# Minibinder variants against an LprI-like domain

The surface covered by the binder was mostly helical, with methionine, leucine and aromatic side chains flanked by acidic residues and loops. It belonged to a lysozyme inhibitor LprI-like N-terminal domain-containing protein from Sphingomonadales, and the 91-residue minibinder met it with helices 1 and 3.

Target sequence: MIAVLLLLLAQPDANAAAATEALDDCADPQAQQEMNRCAYLDFQSADAALNEEWATTVAAMKAADAEIDREYDQQPGHYETLLEGQRAWLKYRDAQCLMESFEARGGSMQPMLENFCMTYLTELRIQQLRLMTAGPER

Starting binder: SPALGAAVFLLYRAKTKGDKAEAKVRAKRVAEVLEELLKEPHTDEELEDIIYHIKAAIQFLQLHAGGGTPEVKRQVARLRRIKRRFEKMIS

In silico complex, binder last:
């Protein structure tokens, strides 16, 4: 998850400032540039939520690892396995959403398609992580 | 068409956030805007833009919005019929 957080921090500061102003414009955007911006803001929000859920999931997996009886169990730990899956999933998310954006390849709508895909897959991943640590009431 | 762009954007946003009731409203609005656009003359550039929006909406519905459900299949079928009508307007 540190890598996901670092990727978020690599985003230009201008996007953060525009995010505050664009929230008033996202209920009824009039130009493709506004739509692209709003889709990016939605992805930023989903990615931040993923980082929060990741921290919770990591803590739960490390706690589960502490209970492994290593005298009798030599399988990989929970945290190590979770982290491997998350790294693979990040590569999948980026590639899949770039591919989906190719419906509008080279056009002004392409960033919007990419970022809505990024948001969708990120929100699905949040639910998967929640299910790994949740009881019925989480 | 600014109205089409906005309608498609709001549909994507509603579907992305899992808001099923809002997604239904926005899907109906997309279809309504497209039906109104069918009544107007368009340049080839405008037709290409309309068709790109329809294709993108179809792709999103099939990949991310429960693509095998009867409702999504009906929505996709309607959009495909409308797309074909716009394609016939290209000279």
């Amino acid at each position: 998850m540190i890598a996901v957080l670092l990727l978020l921090l690599a985003q230009p500061d201008a996007n953060a400032a525009a995010a505050t102003e664009a929230l008033d414009d996202c209920a009824d955007p009039q130009a493709q540039q506004e739509m692209n911006r709003c889709a990016y803001l939605d992805f930023q929000s989903a990615d931040a939520a993923l980082n929060e859920e990741w921290a919770t999931t990591v803590a739960a997996m490390k706690a589960a690892d502490a209970e492994i009886d290593r005298e009798y169990d030599q399988q990989p730990g929970h945290y190590e396995t979770l982290l491997e899956g998350q790294r693979a999933w990040l590569k999948y998310r980026d590639a899949q959403c770039l591919m989906e954006s190719f419906e509008a390849r080279g056009g002004s709508m392409q960033p919007m398609l990419e970022n809505f895909c990024m948001t969708y897959l990120t929100e699905l991943r949040i639910q998967q992580l929640r299910l790994m640590t949740a009881g019925p009431e989480r | 068409s600014p109205a089409l762009g906005a309608a498609v954007f709001l549909l994507y946003r509603a579907k992305t956030k899992g808001d099923k009731a809002e997604a239904k409203v926005r899907a109906k609005r997309v279809a309504e805007v497209l039906e109104e656009l069918l009544k107007e003359p368009h340049t080839d550039e405008e037709l290409e833009d309309i068709i790109y929006h329809i294709k993108a909406a179809i792709q999103f519905l099939q990949l991310h919005a429960g693509g095998g459900t009867p409702e999504v299949k009906r929505q996709v079928a309607r959009l495909r019929r409308i797309k074909r009508r716009f394609e016939k307007m290209i000279s």

All structures and effects on binding came from computation, with nothing measured in the laboratory. Each round made one change to the binder serving as the reference, meaning the best design up to that point.

## Helix 3

Round 1, His53Ile, replaced a histidine that rested against target Met109. The variant was a poorer predicted binder than the start. It could not be placed reliably on the target, suggesting that hydrophobicity alone was no substitute for the histidine ring.

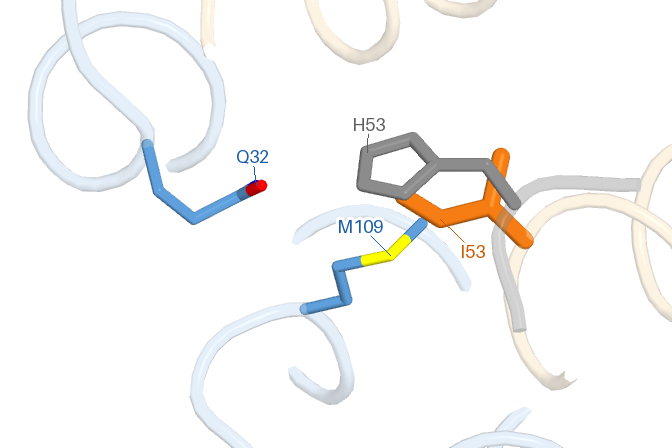
His53Ile beside target Gln32 and Met109, with the old side chain in gray, the new one in orange and target residues in blue. Only one of the repeated predictions is pictured each time, with dashes for its possible hydrogen bonds; some don't hold up in repeat predictions, and the text doesn't count them.

Binder His64 lay against target Glu100 and Tyr120, hydrogen bonding to the former and, through backbone, to the latter. With His64Trp in round 2, the modelled interface deteriorated. No dependable binding arrangement emerged, perhaps because the larger indole could not preserve those bonds.

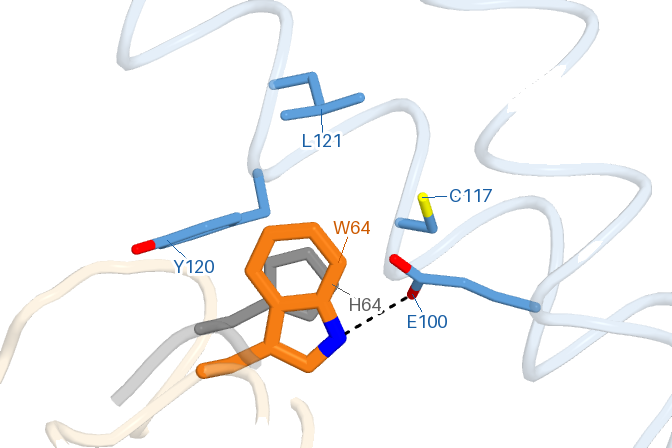
His64Trp with target Glu100, Cys117, Tyr120 and Leu121.

## Around target Leu113 and Phe116

In round 3, Thr16Gln altered a helix 1 residue touching target Phe116, Thr119 and Tyr120. Predicted affinity was lower. The binder's placement became uncertain, and a long polar side chain may have been hard to accommodate so near the target helix.

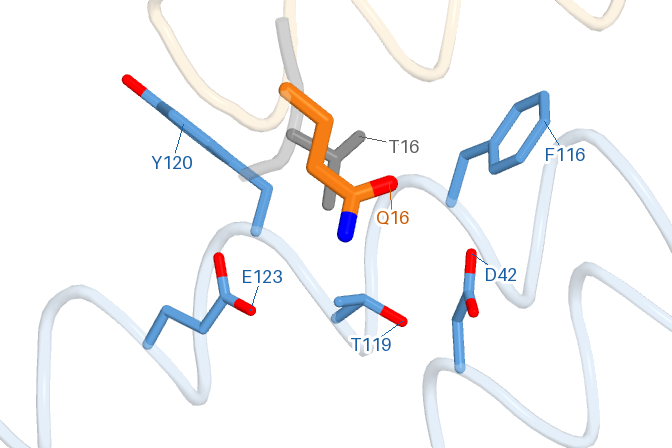
Thr16Gln with target Asp42, Phe116, Thr119, Tyr120 and Glu123.

Round 4, Phe9Tyr, added a hydroxyl to a helix 1 ring nestled among target Pro29, Met35, Cys38, Met112 and Phe116. Predicted binding was about the same, and the change was not kept. Tyrosine retained those neighbours and hydrogen bonded to the backbone of target Cys26, but binder Tyr12 lost contact with target Met112, possibly offsetting the gain.

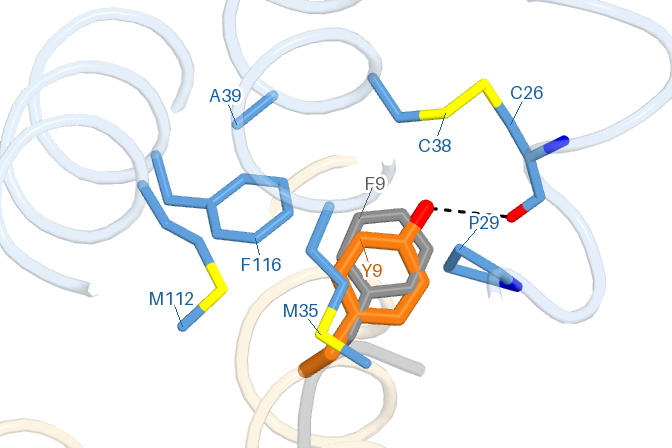
Phe9Tyr among target Cys26, Pro29, Met35, Cys38, Met112 and Phe116.

On helix 3, Ala56 touched target Leu113, and round 5 enlarged it with Ala56Leu. The variant was roughly level by the score, so the start remained the reference. Leucine also reached target Glu103 and Met109, while binder Gln59 lost its hydrogen bond to the backbone of target Glu100. The two effects may have cancelled.

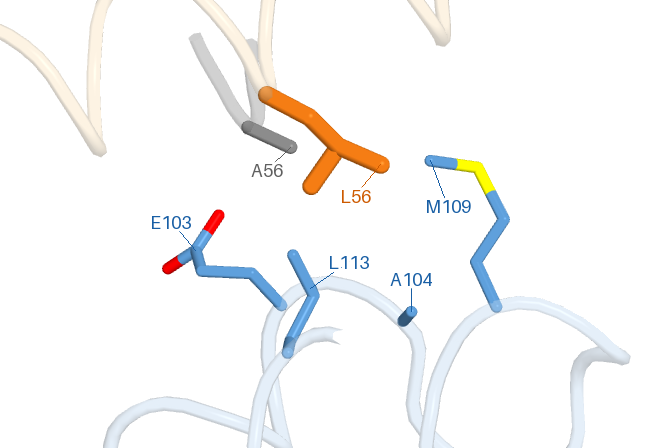
Ala56Leu with target Glu103, Ala104, Met109 and Leu113.

## The target loop at Ala27 and Asp28

Round 6 introduced Leu10His on helix 1, where leucine only grazed target Ala27. The change was predicted to strengthen binding and entered the reference. Histidine lightly touched target Ala27 and Asp28, plausibly suiting this acidic edge better. Binder Lys15 and Tyr52 gained contacts with target Tyr120 and Gly107, respectively, while binder Tyr12 and Thr16 lost theirs with target Met112 and Tyr120.

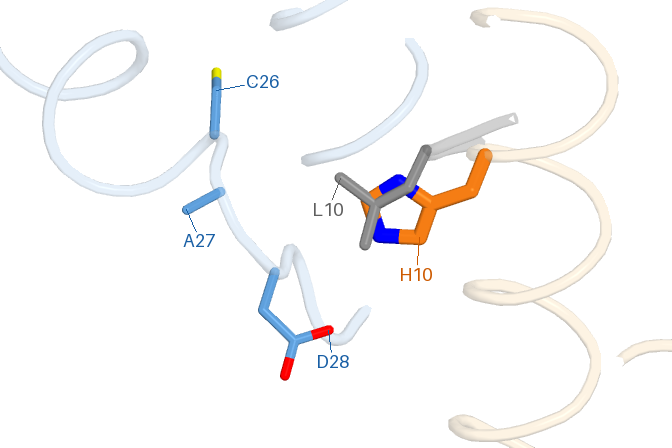
Leu10His beside target Cys26, Ala27 and Asp28.

His10Ala, in round 7, removed the ring that brushed target Ala27 and Asp28. The result was inferior by the score. Alanine made no lasting contact, and although helix 3 gained some packing, binder Tyr52 lost target Gly107 and a hydrogen bond to the backbone of target Ala104. Histidine therefore seemed to offer more than the mere removal of leucine.

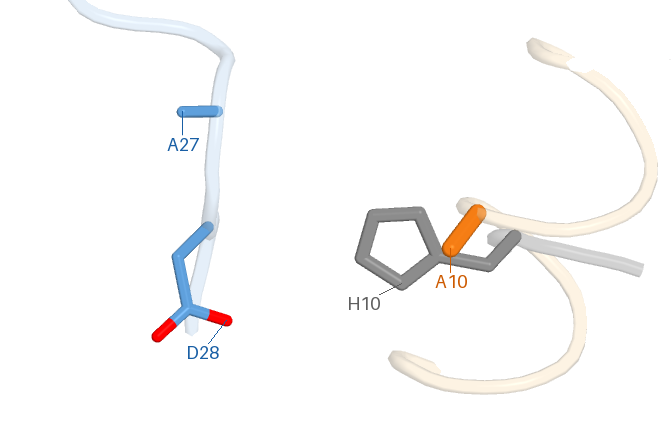
His10Ala beside target Ala27 and Asp28.

## The middle of helix 1

Round 8 tried Thr16Asn, with the reference threonine lying against target Phe116 and Thr119. The modelled interface deteriorated. Asparagine hydrogen bonded to the backbone of target Phe116 and touched Tyr120, and binder His10 bonded to target Asp28. However, binder Tyr52 lost its contacts with target Ala104, Gly107 and Met109, so accommodating the amide may have shifted helix 3.

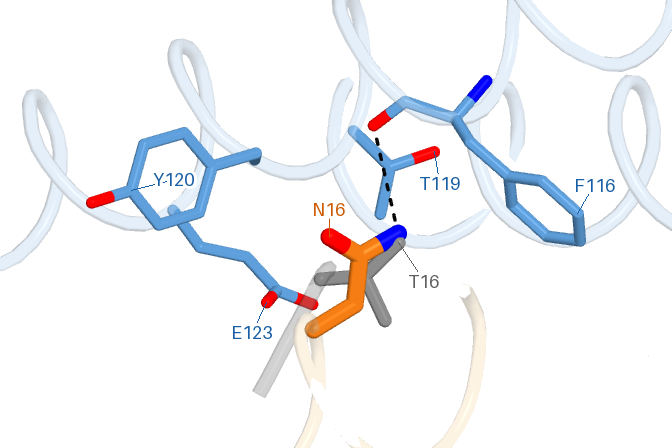
Thr16Asn with target Phe116, Thr119, Tyr120 and Glu123.

Binder Tyr12 sat against target Leu113 and Phe116 before Tyr12Lys in round 9. Predicted affinity was far lower. There was no trustworthy model of the complex, but burying a charge against this hydrophobic patch was the likely cost.

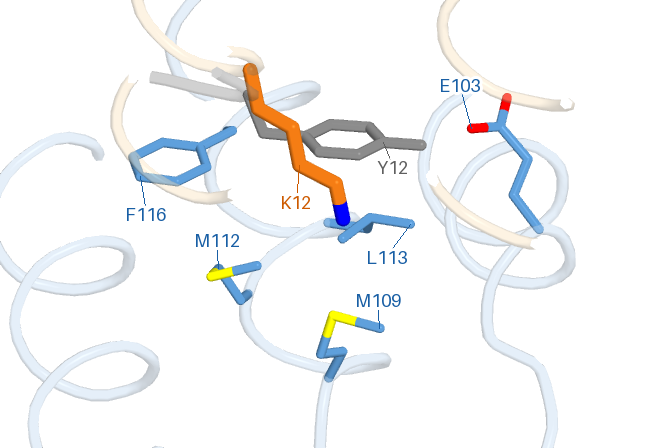
Tyr12Lys, overlaid on the earlier design's pose, with target Glu103, Met109, Met112, Leu113 and Phe116.

In round 10, Lys15Asp reversed the charge of a residue that formed a salt bridge with target Glu100 and leaned on Tyr120. This was predicted to weaken binding. Aspartate found no consistent partner, although binder Ala56 and Leu63 gained contacts. Repulsion from target Glu100 was a plausible cause.

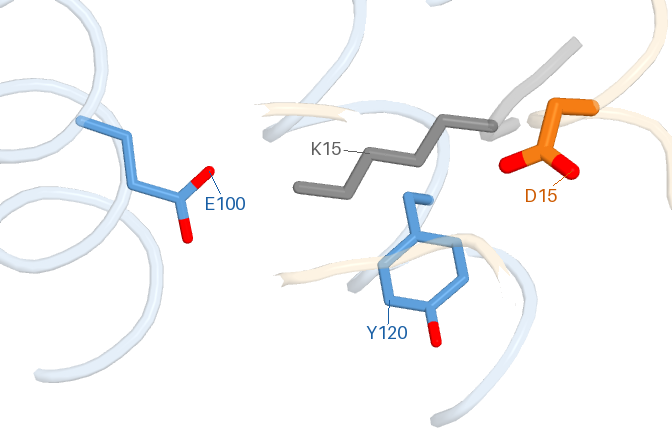
Lys15Asp with target Glu100 and Tyr120.

## Helix 3 opposite target Met109 and Glu100

Round 11 revisited the histidine contacting target Met109, this time with His53Leu. The variant was a much poorer predicted binder. Like the isoleucine variant, it had no convincing position on the target, which pointed to a need for histidine's flat shape or polarity.

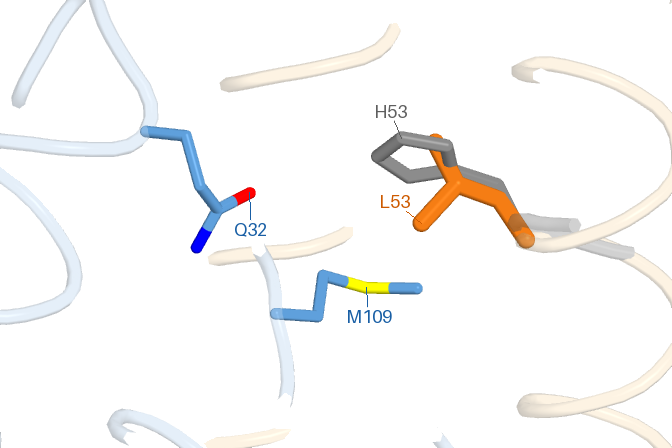
His53Leu, overlaid on the earlier design's pose, with target Gln32 and Met109.

Leu63Tyr, in round 12, replaced a leucine that had no persistent target contact in the reference. It proved inferior by the score. Tyrosine reached target Glu100, and the packing shifts that had accompanied Leu10His at binder positions 12, 15, 16 and 52 were reversed. These mixed effects did not clearly explain the result.

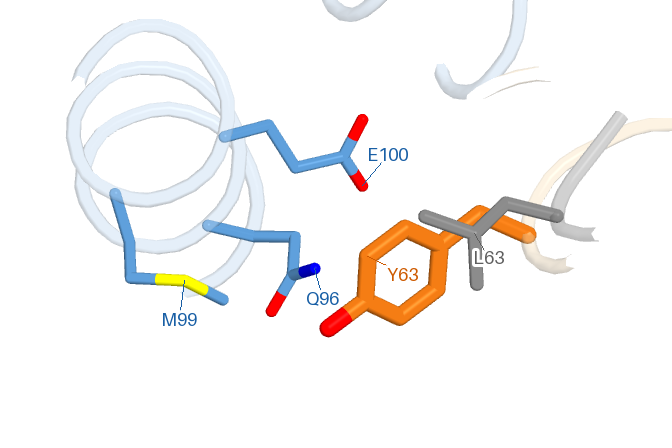
Leu63Tyr, with the old binder overlaid on the new pose, near target Gln96, Met99 and Glu100.

## Helix 1 along target Met112 to Tyr120

Round 13 applied Lys15Ile to the lysine that paired with target Glu100 and touched Tyr120. Predicted affinity was higher, making Leu10His/Lys15Ile the reference. Isoleucine only skimmed target Tyr120, but binder His10 hydrogen bonded to target Asp28, and binder Tyr12 and Thr16 regained target Met112 and Tyr120. Binder Tyr52 lost target Gly107. The salt bridge was evidently dispensable, and helix 1 may have seated better with an uncharged residue here.

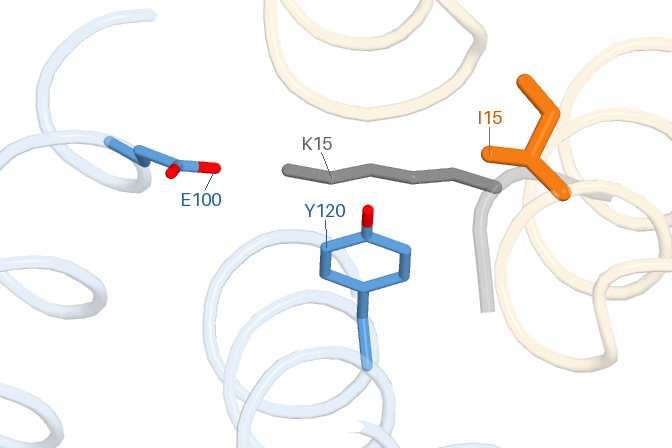
Lys15Ile with target Glu100 and Tyr120.

Binder Val8 made only glancing contact with target Met112. Val8Met, in round 14, left predicted binding essentially unchanged and was not retained. Methionine did not settle against the target, and binder Ala56 lost contact with target Leu113. Position 8 appeared peripheral.

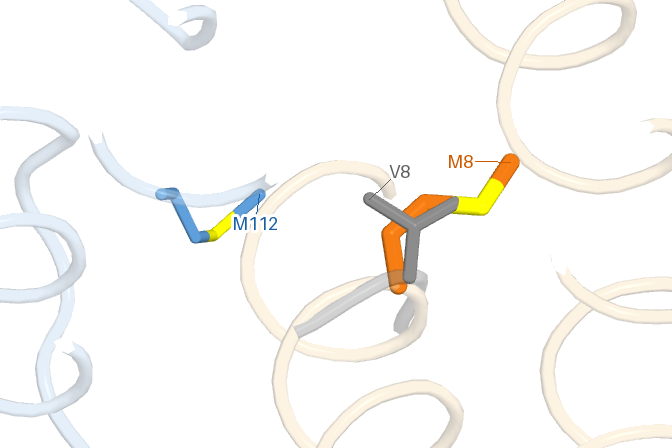
Val8Met near target Met112.

In round 15, Tyr12Leu replaced a ring then touching target Met112, Leu113 and Phe116. The modelled interface improved, and the change was carried forward. Leucine kept only Phe116, but binder Ala56 reached target Met109 and binder Phe60 reached target Cys117. A smaller residue that remained hydrophobic, unlike lysine, probably let helix 3 draw closer.

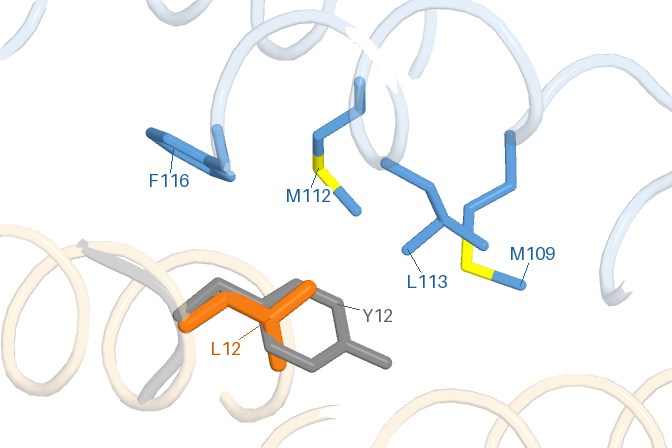
Tyr12Leu with target Met109, Met112, Leu113 and Phe116.

Round 16, Thr16Ala, shortened the side chain lying against target Phe116, Thr119 and Tyr120. The variant was superior by the score and became the reference. Alanine kept Phe116 and Thr119, with no new contacts elsewhere. Together with the glutamine and asparagine results, this suggested a tight site suited to a small nonpolar group.

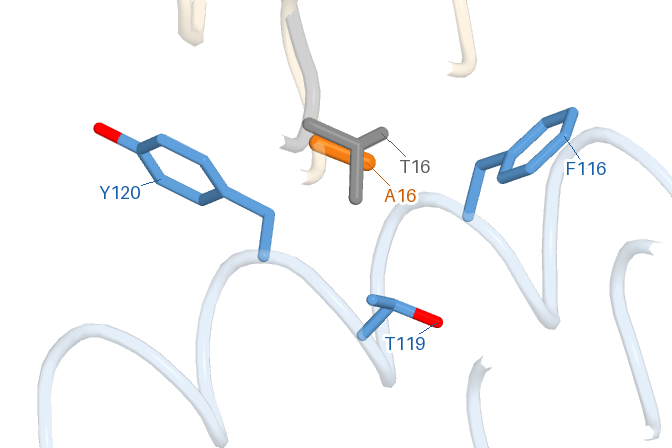
Thr16Ala with target Phe116, Thr119 and Tyr120.

## Helix 2

Round 17 made Ala31Phe at a position with no regular target contact. Predicted affinity hardly moved, and the reference stood. Phenylalanine did not engage the target either, presumably because it lay too far from the interface.

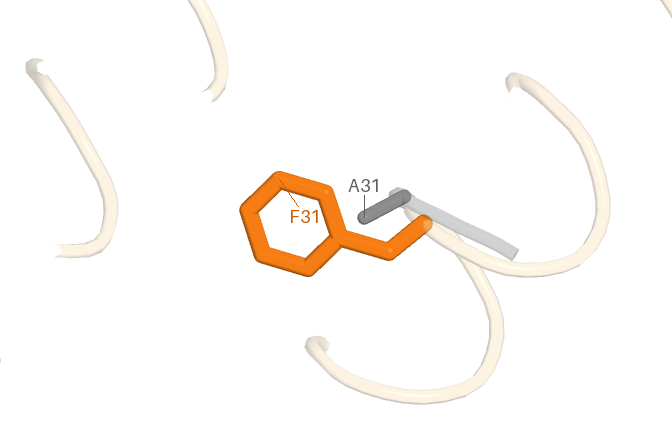
Ala31Phe, with no target residue near enough to be drawn.

## The whole interface

The best design, Leu10His/Tyr12Leu/Lys15Ile/Thr16Ala, was a far better predicted binder than the start, and its interface was modelled with confidence.

Final binder: SPALGAAVFHLLRAIAKGDKAEAKVRAKRVAEVLEELLKEPHTDEELEDIIYHIKAAIQFLQLHAGGGTPEVKRQVARLRRIKRRFEKMIS

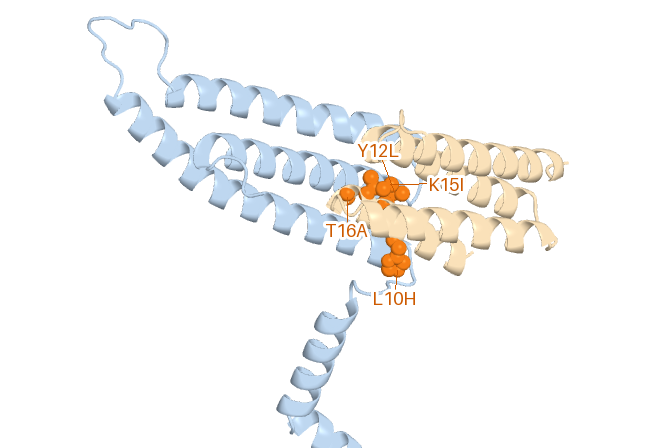
The final complex, with the target in pale blue, the binder in pale orange and side chains that differ from the start as orange spheres.

On binder helix 1, the predictions favored an aromatic ring at position 9 among target Pro29, Met35, Cys38, Met112 and Phe116, with leucine at 12 and alanine at 16 also meeting Phe116. They preferred histidine at 10, beside target Asp28, and isoleucine over either charged residue tried at 15. Binder Arg13, never varied, supplied a salt bridge to target Asp42 and a hydrogen bond to the backbone of target Cys26.

On helix 3, they favored keeping histidine at 53 against target Met109, histidine at 64 against target Glu100 and Tyr120, and leucine at 63. Binder Tyr52 met the target around Gly107 to Met109, binder Lys55 and Gln59 engaged target Glu103 and Glu100, and binder Phe60 covered target Phe116 and Cys117, though none of these positions was tested.

The predictions disfavored lysine at binder position 12, aspartate at 15, amides at 16, alanine at 10, branched aliphatic residues at 53 and bulkier aromatics at 63 or 64. Overall they favored a close hydrophobic fit with polar partners at its edges, and an added contact or hydrogen bond did not reliably raise predicted affinity.